# Side-chain swaps in a minibinder against a cyclic nucleotide-binding domain protein

The surface covered by this binder is mostly helical, mixing nonpolar and charged side chains, with strands and loops alongside. It belongs to a cyclic nucleotide-binding domain-containing protein from Desulfofustis sp. The binder lies across it as two helices joined by a loop, 78 residues in all.

Target sequence: MNSSTERSADHGKQSVFKQNLEYLREIPLFQGVDYECLKLLTMLSKQIDLIEGDRLMVQGEDDGCAYYLLSGNLKSSYRIYDRLYQLSDHPPGQFLGGLSLLGPAIRLFTLYASEKSSVLRLKRDGFQKVMDQYPDGMVKVAANLPAVLRAWEQDLLNQIVDEEQETGNQALGVTLL

Starting binder: MKPKLKILRKILRQWRKAYVRFKKRLKRRAKKGLLKNFSSDELEEILKDYKDAIDRFQRAFEKFEKKVEKEEEKDKEK

Here is the predicted structure of the unmutated complex.
Amino acid sequence: MNSSTERSADHGKQSVFKQNLEYLREIPLFQGVDYECLKLLTMLSKQIDLIEGDRLMVQGEDDGCAYYLLSGNLKSSYRIYDRLYQLSDHPPGQFLGGLSLLGPAIRLFTLYASEKSSVLRLKRDGFQKVMDQYPDGMVKVAANLPAVLRAWEQDLLNQIVDEEQETGNQALGVTLL
Amino acid sequence: MKPKLKILRKILRQWRKAYVRFKKRLKRRAKKGLLKNFSSDELEEILKDYKDAIDRFQRAFEKFEKKVEKEEEKDKEK
Repeated sequence: MNSSTERSADHGKQSVFKQNLEYLREIPLFQGVDYECLKLLTMLSKQIDLIEGDRLMVQGEDDGCAYYLLSGNLKSSYRIYDRLYQLSDHPPGQFLGGLSLLGPAIRLFTLYASEKSSVLRLKRDGFQKVMDQYPDGMVKVAANLPAVLRAWEQDLLNQIVDEEQETGNQALGVTLL
Repeated sequence: MKPKLKILRKILRQWRKAYVRFKKRLKRRAKKGLLKNFSSDELEEILKDYKDAIDRFQRAFEKFEKKVEKEEEKDKEK
């Protein structure tokens, strides 16, 4: 057992790639997806740096991307007519907007950086090309969706309890979209 | 509360559309022999589990919707 050798041999771009690969491997939606498939997804991912106020997703648009938050903090909001509602904070480690990888999807929320932040971006077109090369990967992603949707169900039920306790506006399912 | 209901309705609509598209894509790839590592029974189980998850979300949404309607009736009595 000698994991320190890789860290000492290359801690520049190779270390970042390996770290990003491990982040993608831990995403619940990607559970059980083959290593070579994840490696290609990591190679197609891009780090995007954000400053406070930068918008990552805009309500009503289909930007065809999903994001993993590496550092910083994102906030979600939505607008109905002239009223703006703040929903939640999203800390590092969250994978946001994954439904957009599966096909056309309109953003239901605006996501913006509340402070200097960094994300990994996956684009729908790149994701789908990788899935065409590794068709079993798409089946694995679909097999993970029930667990993700069950987590949404639990969040909805918790929101009902929180409303009875006079808690504020909590996000309902924002992390999946 | 009504703004949250509008969002939830849109989420449910998007998920059902995604399911229909995924089902078509999955079946097309299976017919072309591109999913050789999965039996027909396994693929049908995955599709059923996906649909069942959407249906469970719908039931949770209906409970939430009823709660919002009950709260609105109480507010109007004031």

Nothing here is measured in a lab: the structures and the effects of the swaps are all computed predictions. Each trial alters the parent sequence, meaning the best design so far, and is compared with it. Swapped positions always belong to the binder.

## Trial 1: position 14

The swap is Q to V at position 14, in helix 1, where glutamine rests against target A105 and I106 and hydrogen-bonds to the I106 backbone. The variant is expected to be a weaker binder. It cannot be placed reliably on the target, so its contacts are unknown, but valine's inability to make that side-chain hydrogen bond is a plausible cause.

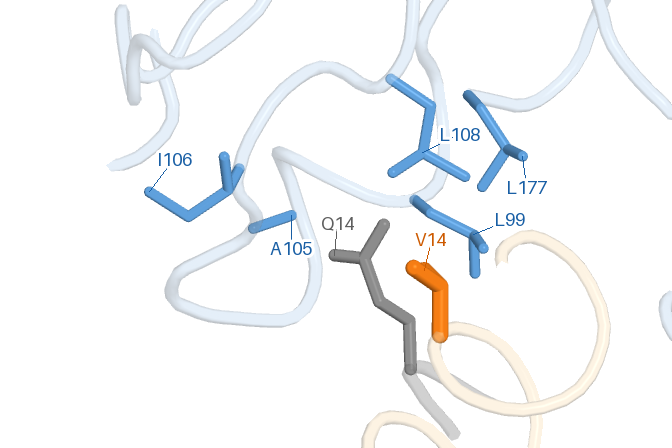
Q to V at position 14 near target A105, I106 and L108, with the old side chain gray, the new one orange and target residues blue. Dashes in these pictures mark polar contacts in a single prediction; a bond that most other predictions lack is treated as absent in the text.

## Trial 2: positions 3 and 53

P to M at position 3 comes with A to M at position 53. The proline, in helix 1, meets target I80 and Y85; the alanine, in helix 2, meets target P146 and L149. The pair is predicted to be deleterious, and again no dependable binding arrangement emerges. Methionine may be too long for the alanine's space, though either swap could be responsible.

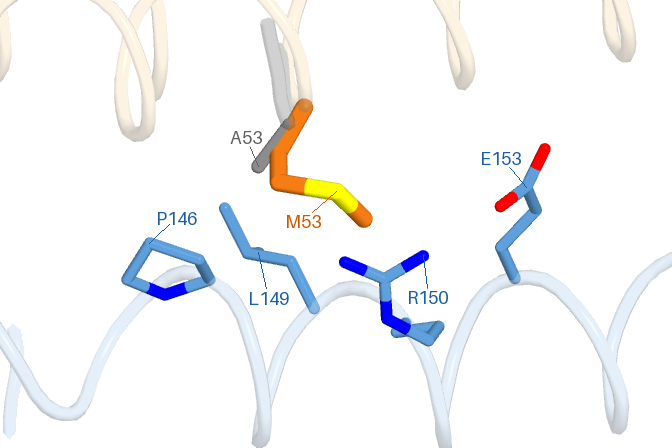
A to M at position 53, beside target P146, L149, R150 and E153.

## Trial 3: position 38

In the binder's loop, F to N at position 38 removes a ring lying against target D136, V139 and K140. The predicted effect is neutral. Asparagine makes no lasting target contact, and binder N37 and L43 lose theirs, while helix 1 picks up target L87, L99 and L102. Either those gains compensate or the ring contributes little.

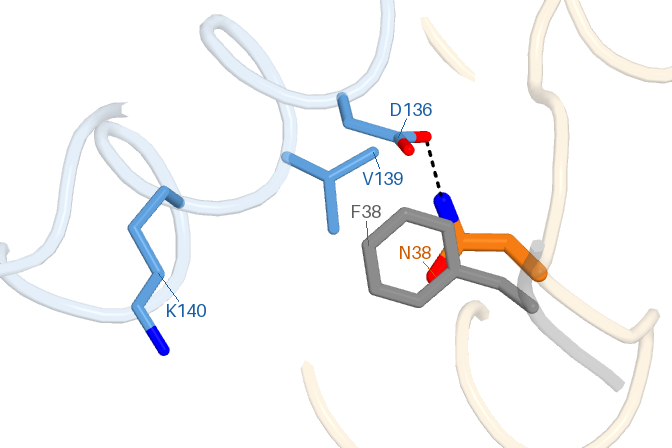
F to N at position 38, with target D136, V139 and K140.

## Trial 4: position 29

R to Y at position 29, late in helix 1, replaces a salt bridge to target D132. This design is expected to be a much stronger binder and becomes the parent sequence. Tyrosine hydrogen-bonds to D132 and also lies against target P135 and M138, so it probably keeps a polar link while covering more nonpolar surface. Binder A18 and F22 gain hydrophobic contacts too.

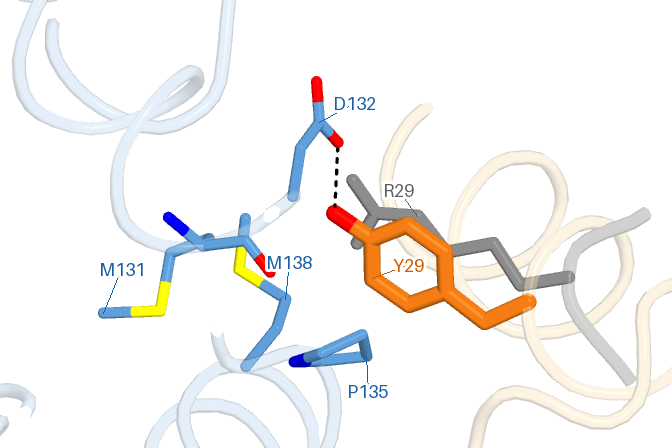
R to Y at position 29, among target M131, D132, P135 and M138.

## Trial 5: positions 25 and 53

This trial combines R to Q at position 25 and A to G at position 53. The arginine, in helix 1, hydrogen-bonds to target Q128, forms a salt bridge with D132 and touches M138; the alanine sits on target P146 and L149. Together the swaps are predicted to be neutral. Glutamine keeps only the Q128 bond and glycine just grazes L149, suggesting that this salt bridge is dispensable with binder Y29 present.

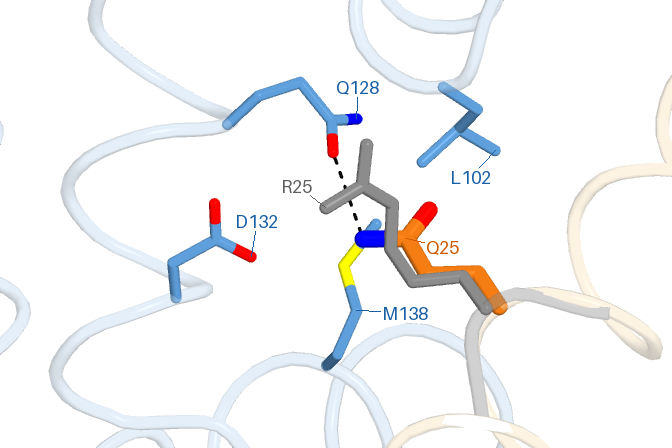
R to Q at position 25, near target Q128, D132 and M138.

## Trial 6: positions 8 and 38

The swaps are L to V at position 8, where helix 1 brushes target L156, and F to V at position 38, against target D136, V139 and K140. The prediction is neutral. Binder V8 now skims target I160, and V38 retains only target V139. As in trial 3, the loop seems to manage without its aromatic ring.

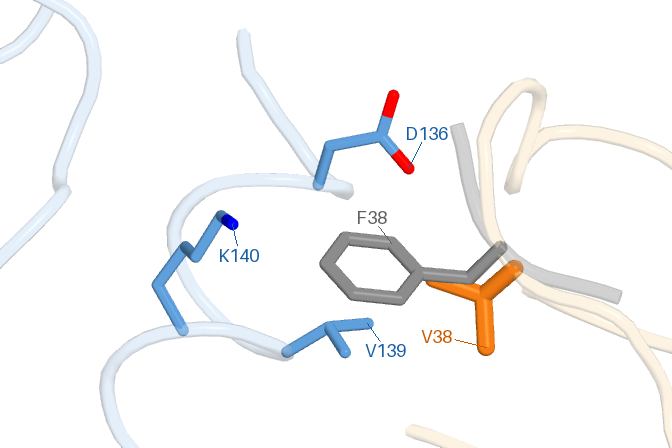
F to V at position 38, facing target D136, V139 and K140.

## Trial 7: positions 1 and 64

M to H at position 1 alters a terminal residue in slight contact with target E163, while F to W at position 64 enlarges a helix 2 ring resting on target I160. The combination is predicted to be beneficial, and both swaps enter the parent sequence. Histidine has no persistent partner, and tryptophan stays on I160. A broader ring may cover it better, but the contacts do not explain the gain or separate the swaps.

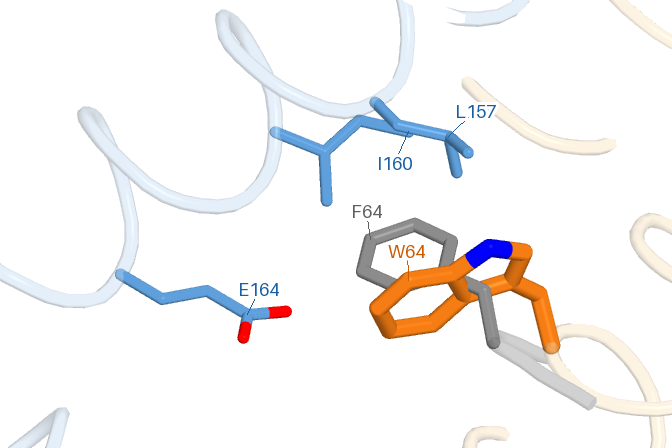
F to W at position 64, near target L157, I160 and E164.

## Trial 8: positions 4 and 38

K to Y at position 4 removes a helix 1 salt bridge to target E163, and F to Y at position 38 adds a hydroxyl to the ring on target D136, V139 and K140. The result is predicted to be neutral. Binder Y4 reaches target Y78 and I80, while Y38 keeps D136 and V139. The new packing may offset the lost salt bridge and the loss of backbone hydrogen bonds from binder K36 and N37 to D136.

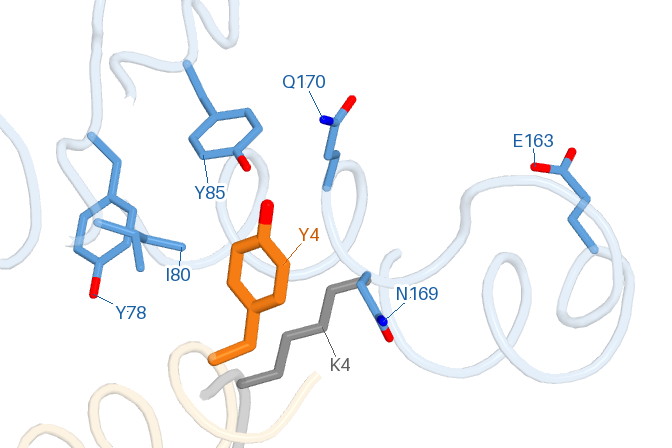
K to Y at position 4, with target Y78, I80 and E163.

## Trial 9: positions 21 and 25

Two helix 1 arginines change: R to H at position 21 and R to Y at position 25. The first touches target G103 and P104, hydrogen-bonding to the P104 backbone; the second pairs with target D132 and touches M138. The predicted effect is neutral. Histidine settles on target L102 and G103, and tyrosine contacts M138 and hydrogen-bonds to Q128. Uncharged rings apparently substitute here, even though the loop's backbone bonds to target D136 disappear.

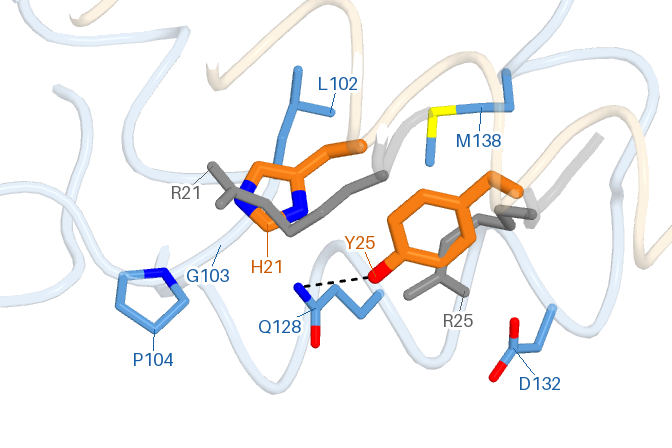
R to H at position 21 and R to Y at position 25, near target L102, P104, Q128 and D132.

## Trial 10: positions 11 and 34

I to V at position 11 shortens a helix 1 residue touching target L108, and L to M at position 34 alters a loop residue on target P135. These swaps are predicted to be neutral. Both new side chains keep the same partners, as is reasonable for modest hydrophobic exchanges.

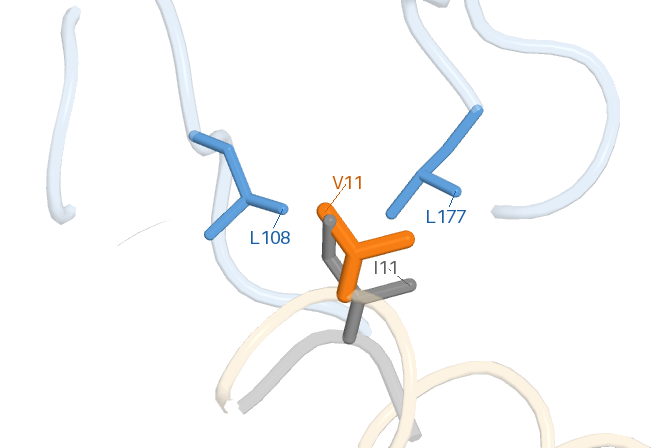
I to V at position 11, beside target L108 and L177.

## Trial 11: position 26

The swap is L to Y at position 26, where helix 1 meets target M138 and V139. The variant is expected to be a far weaker binder. Tyrosine keeps both partners, but binder F22 loses target V141 and the loop loses its backbone bonds to target D136. Those bonds also vanish in neutral trials, so the likelier cause is a bulky, polar-tipped ring crowding a site suited to leucine.

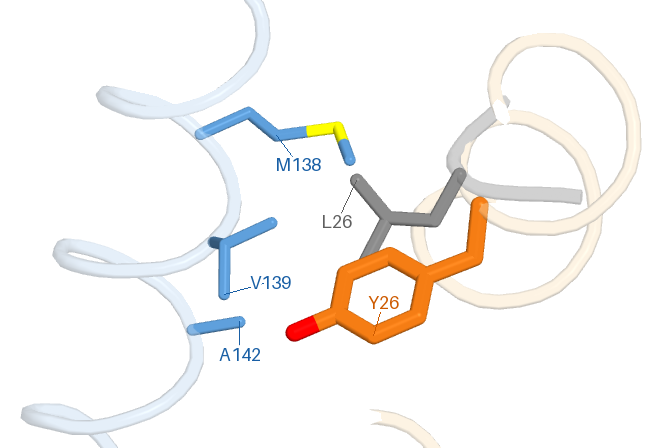
L to Y at position 26, against target M138, V139 and A142.

## Trial 12: position 11

I to L at position 11 rearranges the side chain resting on target L108 without changing its size. It is predicted to be deleterious. Leucine keeps L108 and adds target W152, so the contacts do not account for the decline. Since valine is tolerated, the site may prefer a side chain that branches next to the backbone.

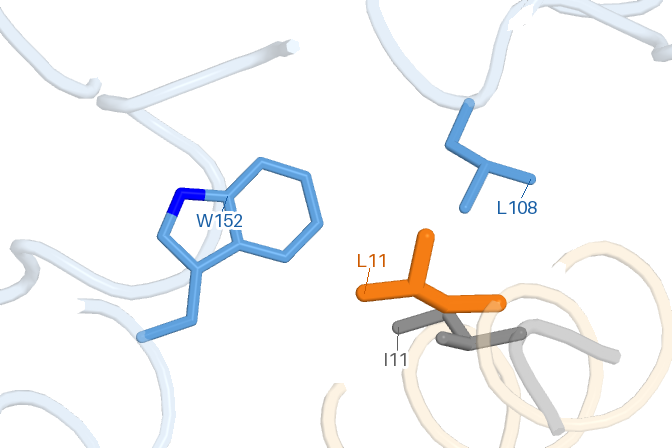
I to L at position 11, with target L108 and W152.

## Trial 13: positions 4 and 18

K to Y at position 4 is paired with A to I at position 18, in helix 1. The lysine forms a salt bridge with target E163, and the alanine touches target L99. A stronger binder is expected, and both swaps join the parent sequence. Tyrosine now meets target Q170, isoleucine spans target L99 and L102, and binder L8 and I11 gain target W152. Filling space beside the two leucines is a plausible reason, given that Y4 appears in neutral trial 8, but neither swap is tested alone.

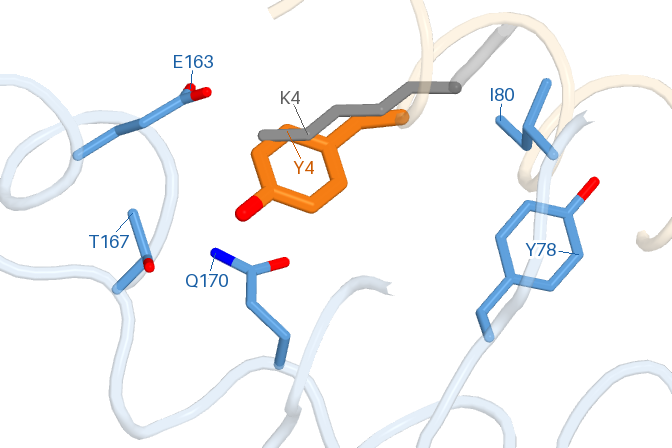
K to Y at position 4, near target E163, T167 and Q170.

## Trial 14: positions 46 and 58

Both swaps lie in helix 2: I to V at position 46, on target A142 and A143, and Q to K at position 58, which has no regular target contact. The pair is predicted to be deleterious. Valine keeps both alanines and lysine finds no partner. Binder L8 loses target L156 and I11 loses target F109, although K67 gains a salt bridge to target E164. Looser packing from the shorter valine is possible, but the lysine cannot be ruled out.

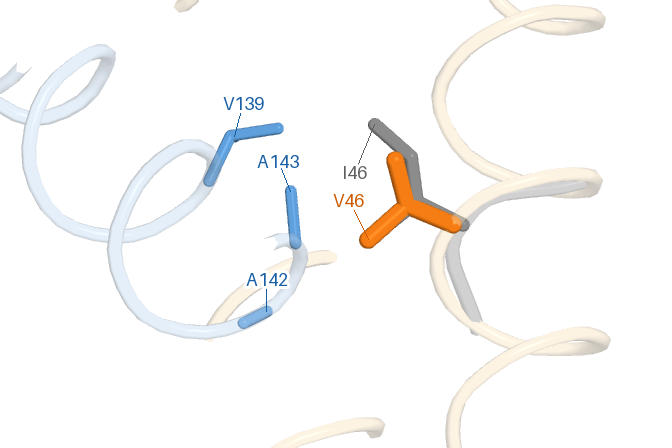
I to V at position 46, facing target V139, A142 and A143.

## Trial 15: positions 6 and 11

K to Y at position 6 replaces a helix 1 residue grazing target Y81, while I to V at position 11 trims one that now touches target L108, F109, W152 and L177. The outcome is predicted to be neutral. Tyrosine lies against target I80, and valine keeps every partner except F109, consistent with its tolerance in trial 10.

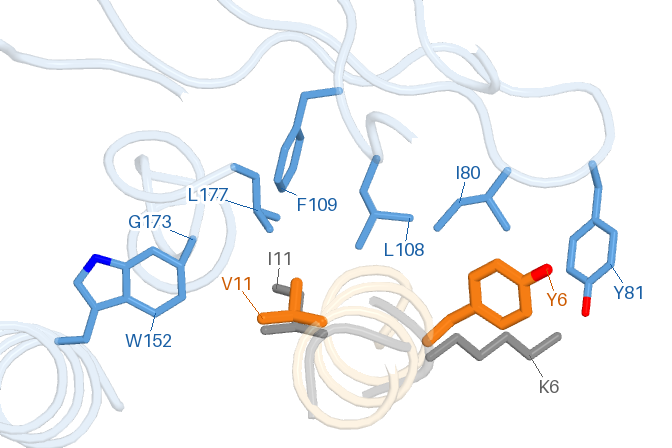
K to Y at position 6 and I to V at position 11, with target I80, Y81, L108, F109 and W152.

## Trial 16: position 45

E to Q at position 45 removes a charge from a helix 2 residue with no sustained target contact. The swap is predicted to be neutral. Glutamine likewise stays clear of the target, which probably explains the indifference, and a new salt bridge from binder K67 to target E164 brings no evident advantage.

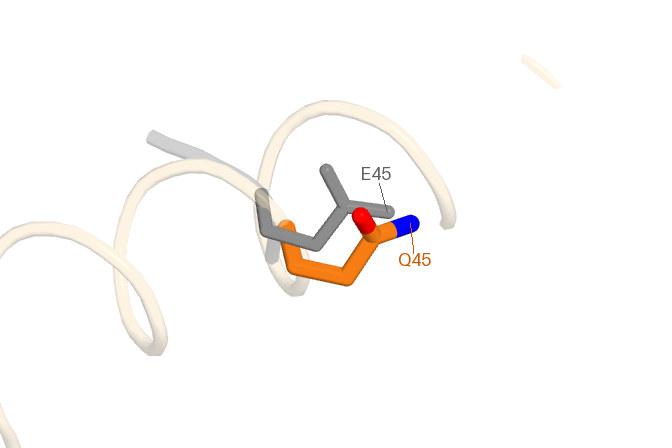
E to Q at position 45, with no target residue close enough to be drawn.

## The resulting design and what the target favors

The best design comes from trial 13 and carries H1, Y4, I18, Y29 and W64. Its interface is modelled with confidence, and it is expected to be a much stronger binder than the starting design.

Final binder: HKPYLKILRKILRQWRKIYVRFKKRLKRYAKKGLLKNFSSDELEEILKDYKDAIDRFQRAFEKWEKKVEKEEEKDKEK

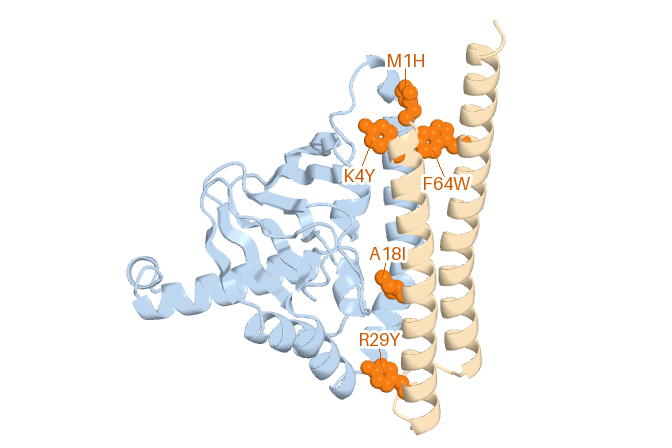
The whole final complex, with the target pale blue, the binder pale orange and side chains that differ from the start as orange spheres.

The predictions favor a hydrophobic helix 1 face with selected polar contacts. The clearest preference is tyrosine at binder position 29, bonding to target D132 while covering P135 and M138. They also favor glutamine at 14 for the target I106 backbone, leucine at 26 on target M138 and V139, and isoleucine or valine at 11 on target L108. Isoleucine at 18, tryptophan at 64 and retaining isoleucine at 46 have support only from paired swaps. Binder W15, F22, Y50 and F57 cover the target's nonpolar surface around L99, L145, L149 and W152, but their importance is untested.

Binder positions 21, 25, 38 and 45 appear permissive. The predictions argue against valine at 14, leucine at 11 and especially tyrosine at 26, as well as the pairs M3 with M53 and V46 with K58. Added bulk appears useful where it reaches uncovered nonpolar surface, and costly where a side chain already fits.